# Fitting a minibinder to a LuxR-type helix-turn-helix domain

The binder covers a mostly helical surface of the target, an HTH luxR-type domain-containing protein from Actinomycetes. Aromatic rings and small side chains lie there among arginines and polar loop residues. The binder, 94 residues long, meets this surface mainly with its third and fourth helices.

Target sequence: MAEPPAPGVAALTAQEEQIAQLAASGLTNKEIAHRLFLSHRTVGAHLYRVFPKLGVTSRAGLRDALGSGGSGGRAMPSRTPRPPP

Starting binder: SSESERELIRLAREIIRLFRRNGVSSKKNARAIKEKIKKLRRAFRAQIGKDNPEDDRTVEKLFSELIKALSADKPDERRIRELLDMLYEILVDD

Here is the predicted structure of the unmutated complex.
């Protein structure tokens, strides 16, 4: 069943989604790289590949694309514990 | 080497400054920025082989998209700014 390409979160790899969500929350490429133990170049390269998959042109569109354009979910399906401040 | 990385950073910063100062609305300005982008691409290629090849290929694609956008009859300044910002963030850890 080869479907036409559909943009959205389902098109992202797990690492791409993780990077995209951190970028949408406001973290810089350097901060994301530090948190995920990646080089900043790797983070930037992933974001460049993420943008067309989500139909956005910049980091500014990520929050909307991830929050409203997500595959099947409008709320985070995560039950991860929230660290206190 | 650290010298070639410093050259990348210097060129990337110069391109951003030139873009902010002059924009790309005239053919002269778009050509000037395109020539600097080509110089930056050569400096980047001098570093190929030190990182993940897939990431290097992604950066090459970004250079190609940027040069294509700067070569258009009517360069899209908003799109060029977004591509430059992405290129800068990939090449310059700030």
């Amino acid at each position: 069943m080869a479907e036409p390409p559909a943009p959205g979160v389902a098109a992202l790899t797990a690492q791409e989604e993780q990077i995209a969500q951190l970028a949408a929350s406001g973290l810089t490429n350097k901060e994301i790289a530090h948190r995920l133990f990646l080089s900043h170049r790797t983070v930037g390269a992933h974001l460049y590949r993420v943008f067309p998959k989500l139909g956005v042109t910049s980091r500014a569109g990520l929050r909307d694309a991830l929050g409203s354009g997500g595959s099947g979910g409008r709320a985070m399906p995560s039950r991860t514990p929230r660290p206190p401040p | 080497s650290s010298e070639s990385e410093r050259e990348l950073i210097r060129l990337a910063r110069e391109i951003i400054r030139l873009f902010r100062r002059n924009g790309v609305s005239s053919k002269k300005n778009a050509r000037a920025i395109k020539e600097k982008i080509k110089k930056l691409r050569r400096a980047f290629r001098a570093q190929i082989g030190k990182d993940n090849p897939e990431d290097d290929r992604t950066v090459e694609k970004l250079f190609s998209e940027l040069i294509k956008a700067l070569s258009a009859d009517k360069p899209d300044e908003r799109r060029i700014r977004e591509l430059l910002d992405m290129l800068y963030e990939i090449l310059v850890d700030d």

All structures and outcomes here come from computation, and none has been measured. Each design is built on, and compared with, the best so far, called the working design. Replacements always refer to the binder.

## 1. E89D

Q: What does E89D do in helix 4?

A: It ranks level with the start and is not kept. Glutamate hydrogen-bonds to target N29 and forms a salt bridge with target R59. The shorter aspartate loses the bridge but keeps a backbone hydrogen bond to N29. Binder D51 also gains a hydrogen bond to target S39, which may compensate.

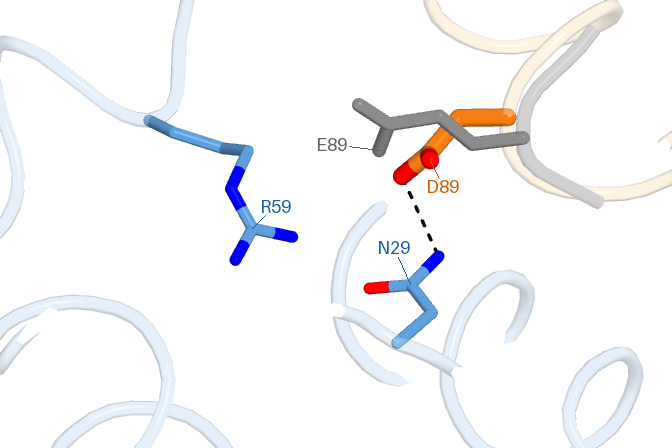
E89D beside target N29 and R59, with the old side chain gray, the new one orange and the target's residues blue. In every panel, a dashed line is a polar contact in that particular model; the text counts only contacts that most of the models share.

## 2. D51N

Q: How does D51N, in the loop before helix 3, compare?

A: The ranking hardly moves, so the start remains the working design. Aspartate rests against target R41 in a salt bridge, whereas neutral asparagine only grazes it. That charge pair seems to contribute little.

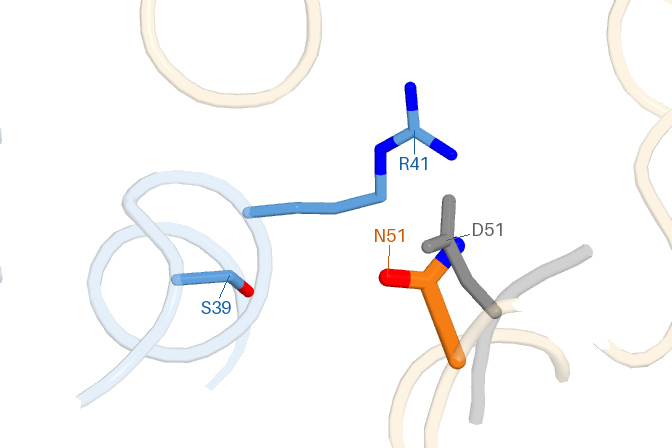
D51N with target S39 and R41.

## 3. T58Q

Q: What follows from T58Q in helix 3?

A: It ranks lower and is dropped. Threonine sits against target A45 and Y48 and hydrogen-bonds to R49. With glutamine, no reliable binding arrangement is predicted. A longer, more flexible side chain may fit poorly so close to the target's helix.

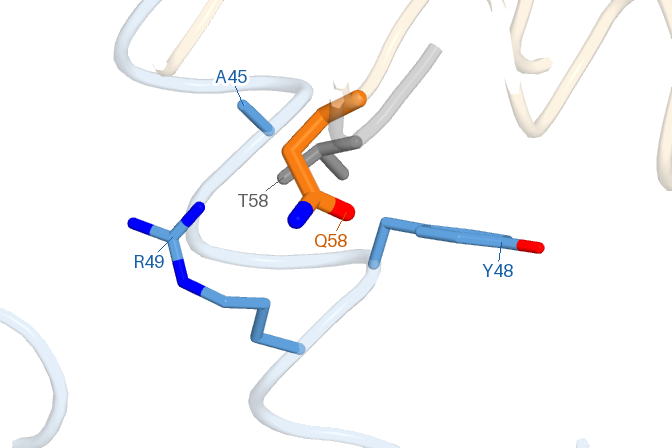
T58Q with target A45, Y48 and R49.

## 4. D55E+I90N

Q: How does the pair D55E+I90N fare?

A: It comes out behind in the prediction and is discarded. Binder D55 touches target A45, hydrogen-bonds to T42 and pairs with R49, while binder I90 lies against target R41 and G44. The new complex is too uncertain to interpret. Lengthening the acid or making position 90 polar could each be responsible.

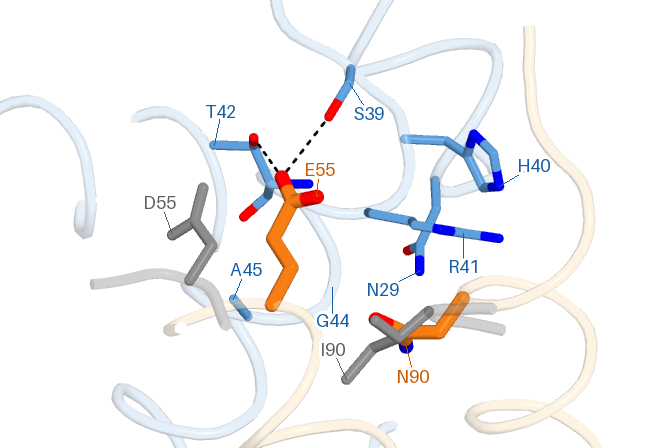
D55E+I90N with target residues including R41, T42, G44 and A45.

## 5. R78K+I90M

Q: What happens with R78K+I90M, both in helix 4?

A: This design ranks higher and becomes the working design. Position 78 has no lasting target contact with either side chain. Methionine at 90 trades isoleucine's contact with target R41 for A45 and Y48, keeping G44, and binder V59 now meets R41. A flexible nonpolar chain plausibly settles well over the small glycine and alanine, though neither replacement is tested alone.

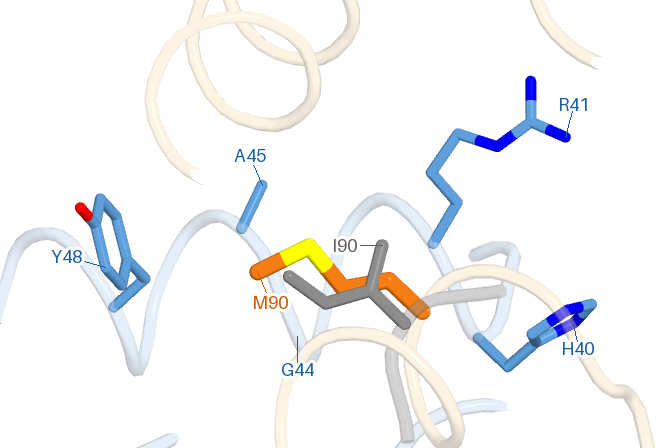
I90M with target H40, R41, G44, A45 and Y48.

## 6. E65R+E89L+L91Y

Q: Where does E65R+E89L+L91Y place?

A: Lower than the working design, so it is set aside. Arginine at 65 loses glutamate's hydrogen bond to target Y48. Leucine at 89 exchanges the bond to target N29 for contact with L47, F51 and R59, and tyrosine at 91 loses leucine's faint touch on target H40 and R41. The binder shifts, with its E5 meeting target H40 as its D93 leaves. The lost hydrogen bonds may outweigh the new nonpolar contact.

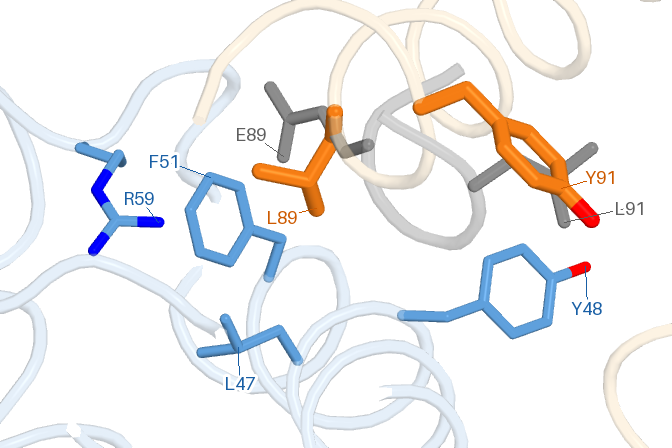
E89L and L91Y near target L47, Y48, F51 and R59, with the old binder laid onto the new pose.

## 7. E89M

Q: What is the effect of E89M on its own?

A: The design ranks lower, and E89 stays. Methionine cannot reproduce glutamate's side-chain hydrogen bond to target N29, and the binder's placement becomes uncertain. Since aspartate is tolerated here, the position appears to prefer an acid to a nonpolar chain.

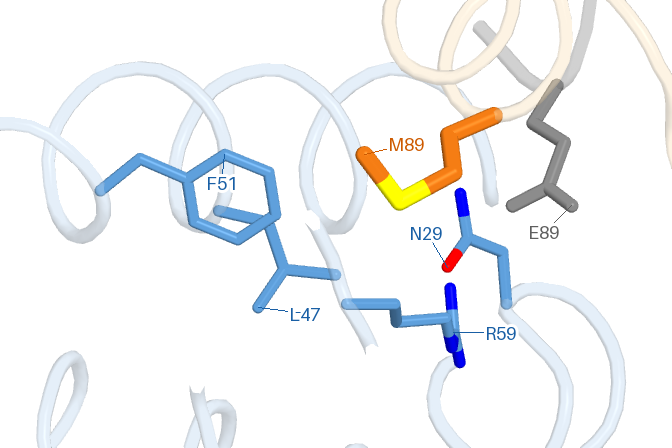
E89M with target N29, L47, F51 and R59.

## 8. D55S+E82K

Q: How does D55S+E82K compare?

A: The prediction puts it behind, and neither replacement is kept. Serine removes the charge that pairs binder D55 with target R49, while lysine reverses the charge of binder E82, which rests on target S58. No dependable complex emerges. Both changes make the binder less negative, which may suit this arginine-rich surface poorly.

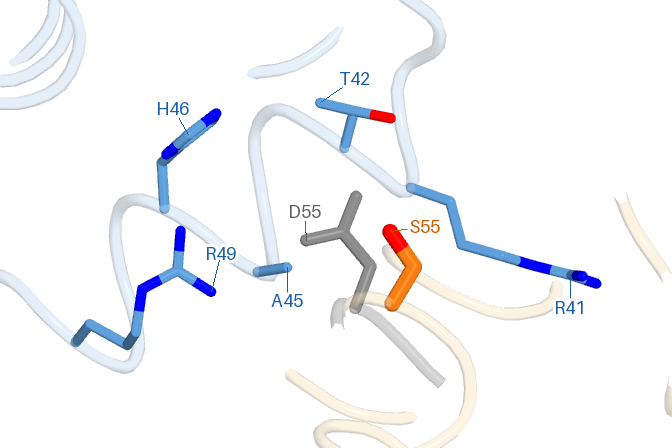
D55S with target R41, T42, A45, H46 and R49.

## 9. L62W+M90Q

Q: What comes of L62W+M90Q?

A: It ranks far lower and is abandoned. Binder L62 and M90 both lean on target Y48, with M90 also covering G44 and A45. The new contacts cannot be modelled with confidence. Bulky tryptophan may crowd the tyrosine, glutamine may be too polar for the patch, or both.

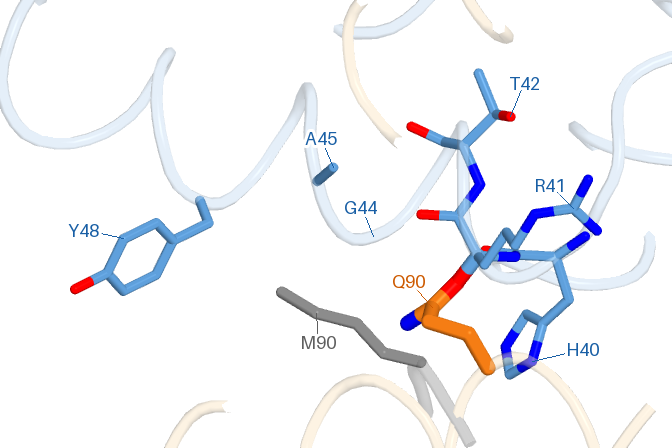
M90Q with target residues including G44, A45 and Y48.

## 10. E54A+E82R

Q: How does E54A+E82R turn out?

A: It comes out behind, leaving the working design unchanged. Alanine removes the glutamate lying against target R49, and arginine puts a positive charge beside target S58. The prediction settles on no clear arrangement. As in design 8, an acid is lost near R49 while position 82 turns basic, so the effects cannot be separated.

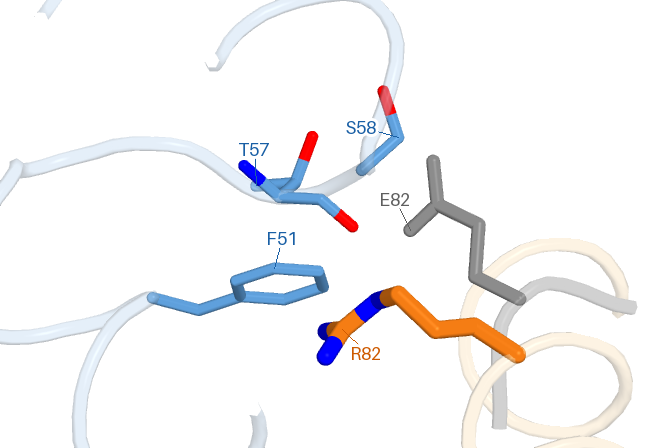
E82R with target F51, T57 and S58.

## 11. E54D+E89Q+D93S

Q: What about E54D+E89Q+D93S?

A: The combination ranks lower and is not carried forward. The shorter acid at 54 hardly reaches target R49. Glutamine at 89 still touches target N29 but loses the hydrogen bond. Serine at 93 keeps contact with target H40 and adds a backbone hydrogen bond, apparently too little to offset the other changes.

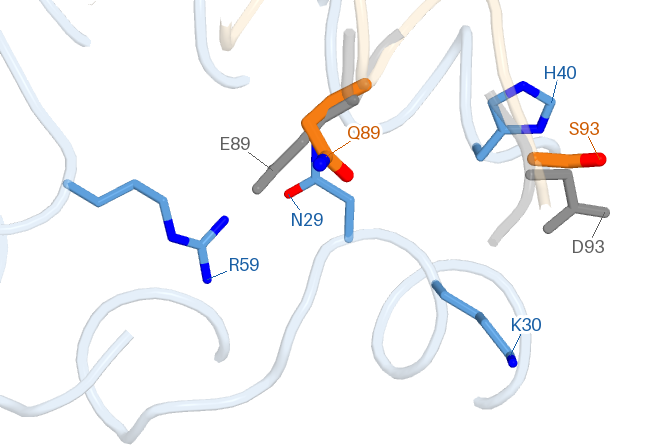
E89Q and D93S with target N29, K30, H40 and R59.

## 12. E65D

Q: What does E65D do in helix 3?

A: It comes out ahead in the prediction and joins the working design. Both acids hydrogen-bond to target Y48, and with aspartate, binder L83 also meets that tyrosine. The shorter chain may let the two proteins sit closer there.

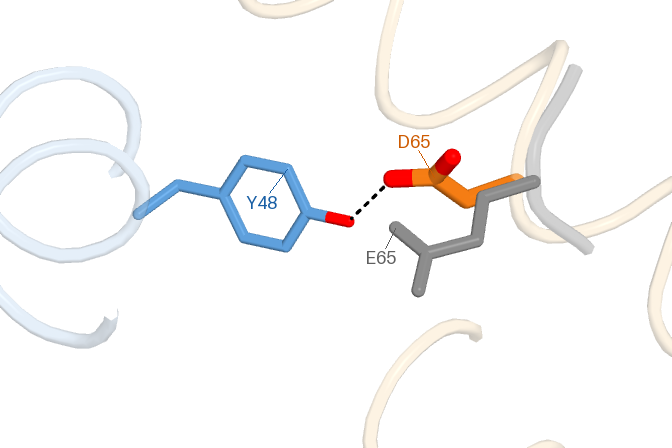
E65D with target Y48.

## 13. L8I

Q: How does L8I, in helix 1, affect the ranking?

A: It makes no real difference and is left out. Leucine only brushes target R41, and isoleucine has no persistent contact, so little seems to be at stake.

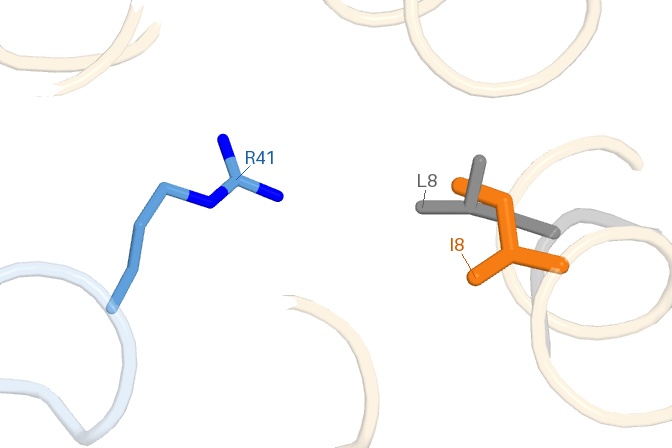
L8I with target R41.

## 14. V92L

Q: What results from V92L at the end of helix 4?

A: The design ranks far lower, and V92 is retained. Valine's position makes a backbone hydrogen bond to target H40, while leucine holds no steady contact. The replacement may disturb how the helix end sits, but the contacts alone hardly explain so large a drop.

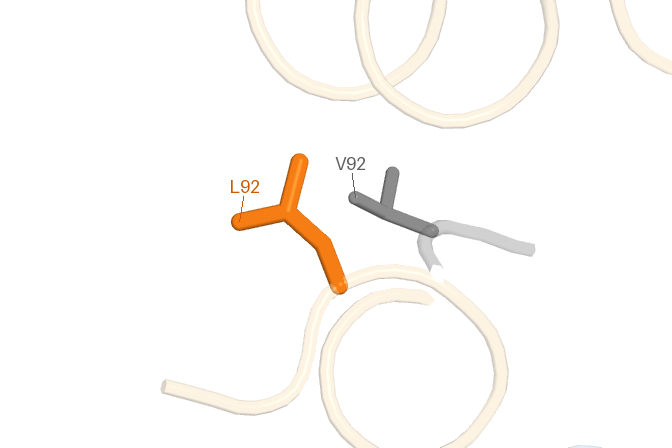
V92L, with no target residue close enough to be drawn.

## 15. L62A+E82D+D93G

Q: Where does L62A+E82D+D93G place?

A: It ranks higher, and all three replacements are carried forward. Alanine at 62 still touches target Y48. Aspartate at 82 rests on target T57, which glutamate only skims. Position 93, previously in faint contact with target K30 and H40, now makes backbone hydrogen bonds with N29 and R59, perhaps helped by glycine's flexibility.

Elsewhere, binder E5 pairs with target K30, binder M86 reaches target T57, and binder E89 gains a backbone hydrogen bond to target N29. Binder D65 and L83 lose their contacts with target Y48. No single replacement can be credited.

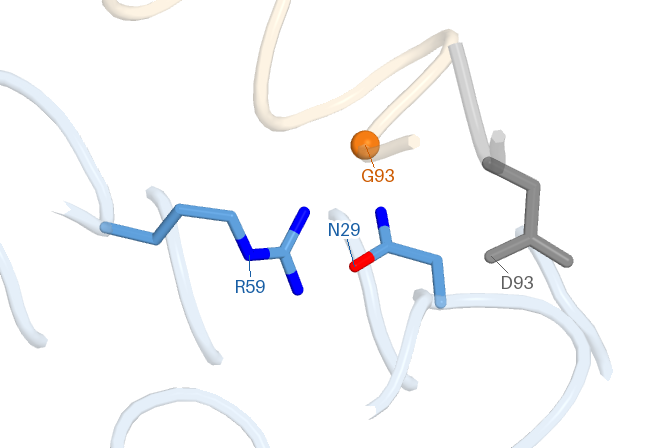
D93G near target N29 and R59, with the old binder laid onto the new pose.

## 16. M86N

Q: How does M86N fare in helix 4?

A: The prediction places it ahead, making it the working design. Methionine lies against target Y48, F51 and T57. Asparagine keeps the aromatic contacts and hydrogen-bonds to the backbone of T57, which probably explains why a polar group suits this spot.

Binder D65, D82 and L91 also gain hydrogen bonds, to target Y48, T57 and H40 respectively. The salt bridge from binder E5 disappears, as do the close contacts of binder T58 with target R49 and binder E89 with target F51.

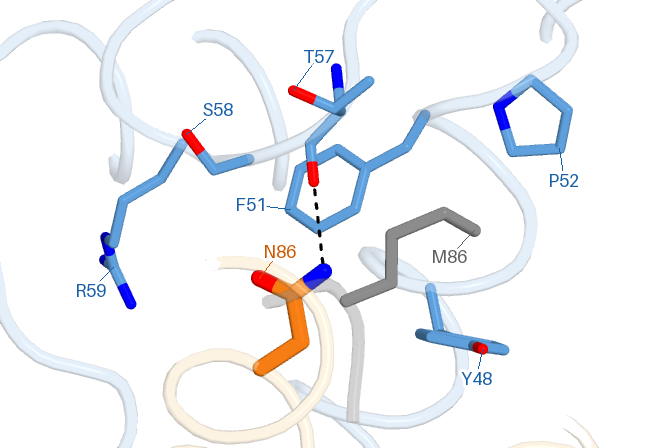
M86N with target residues including Y48, F51 and T57.

## 17. L66T

Q: What does L66T do in helix 3?

A: It ranks about the same and is not adopted. Neither leucine nor threonine stays in touch with the target, which fits the unchanged standing.

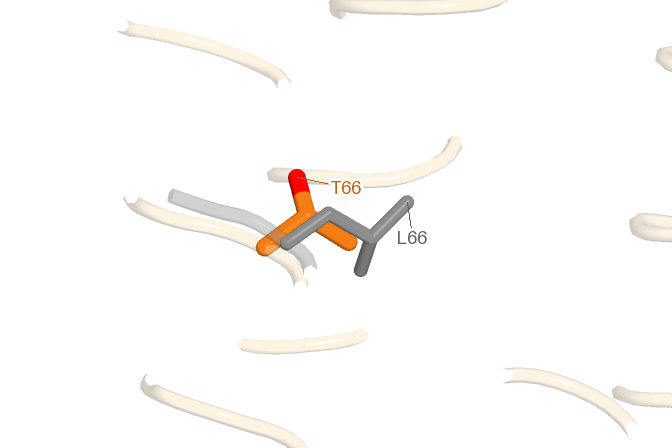
L66T, with no target residue near enough to be shown.

## 18. K39V+E89D

Q: How does K39V+E89D compare?

A: It draws level, so the working design stands. Position 39, in helix 2, is clear of the target before and after. As in design 1, aspartate at 89 loses the salt bridge to target R59 but retains a backbone hydrogen bond to N29. Binder D51 gains contact with target R41. The R59 bridge again looks dispensable.

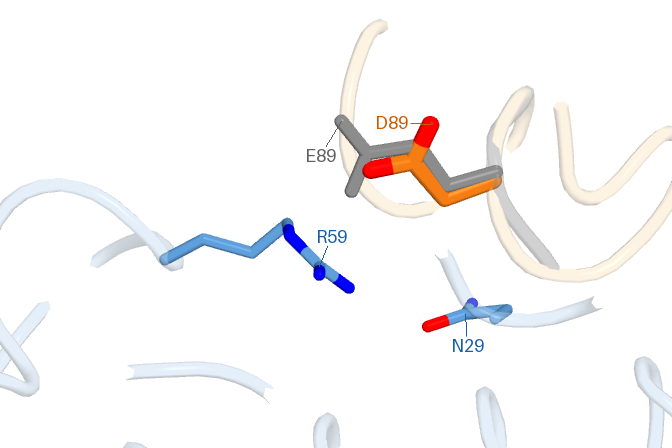
E89D near target N29 and R59, with the old binder laid onto the new pose.

## What this target wants from a binder

Design 16 is the best overall, carrying L62A+E65D+R78K+E82D+M86N+I90M+D93G. It ranks far higher than the start, and its interface is predicted with confidence.

Final binder: SSESERELIRLAREIIRLFRRNGVSSKKNARAIKEKIKKLRRAFRAQIGKDNPEDDRTVEKAFSDLIKALSADKPDEKRIRDLLDNLYEMLVGD

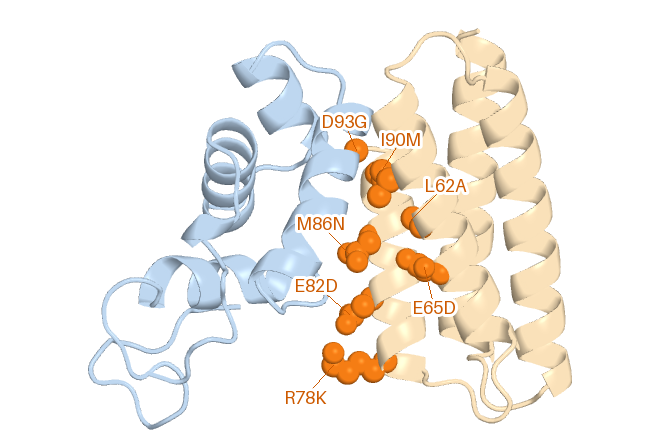
The whole final complex, with the target pale blue, the binder pale orange and the side chains that differ from the start as orange spheres.

The predictions favor a close fit around target Y48, using compact T58 and A62, a hydrogen bond from D65 and nonpolar M90, which also covers target G44. Binder N86 touches target Y48 and F51 while bonding to the backbone of T57.

Around that center they favor acids: binder E54 and D55 facing target R49, D82 at target T57 and S58, and glutamate or aspartate at 89 near target N29. The binder's end, with V92 and G93, makes backbone hydrogen bonds to target N29 and K30. Binder positions 8, 39, 51 and 66 tolerate the replacements tried.

The clearest things to avoid are T58Q, E89M and especially V92L, each of which ranks lower on its own. The predictions also disfavor designs with altered acids at 54 or 55, basic residues at 65 or 82, tryptophan at 62 or a polar amide at 90, though that evidence comes only from combined replacements.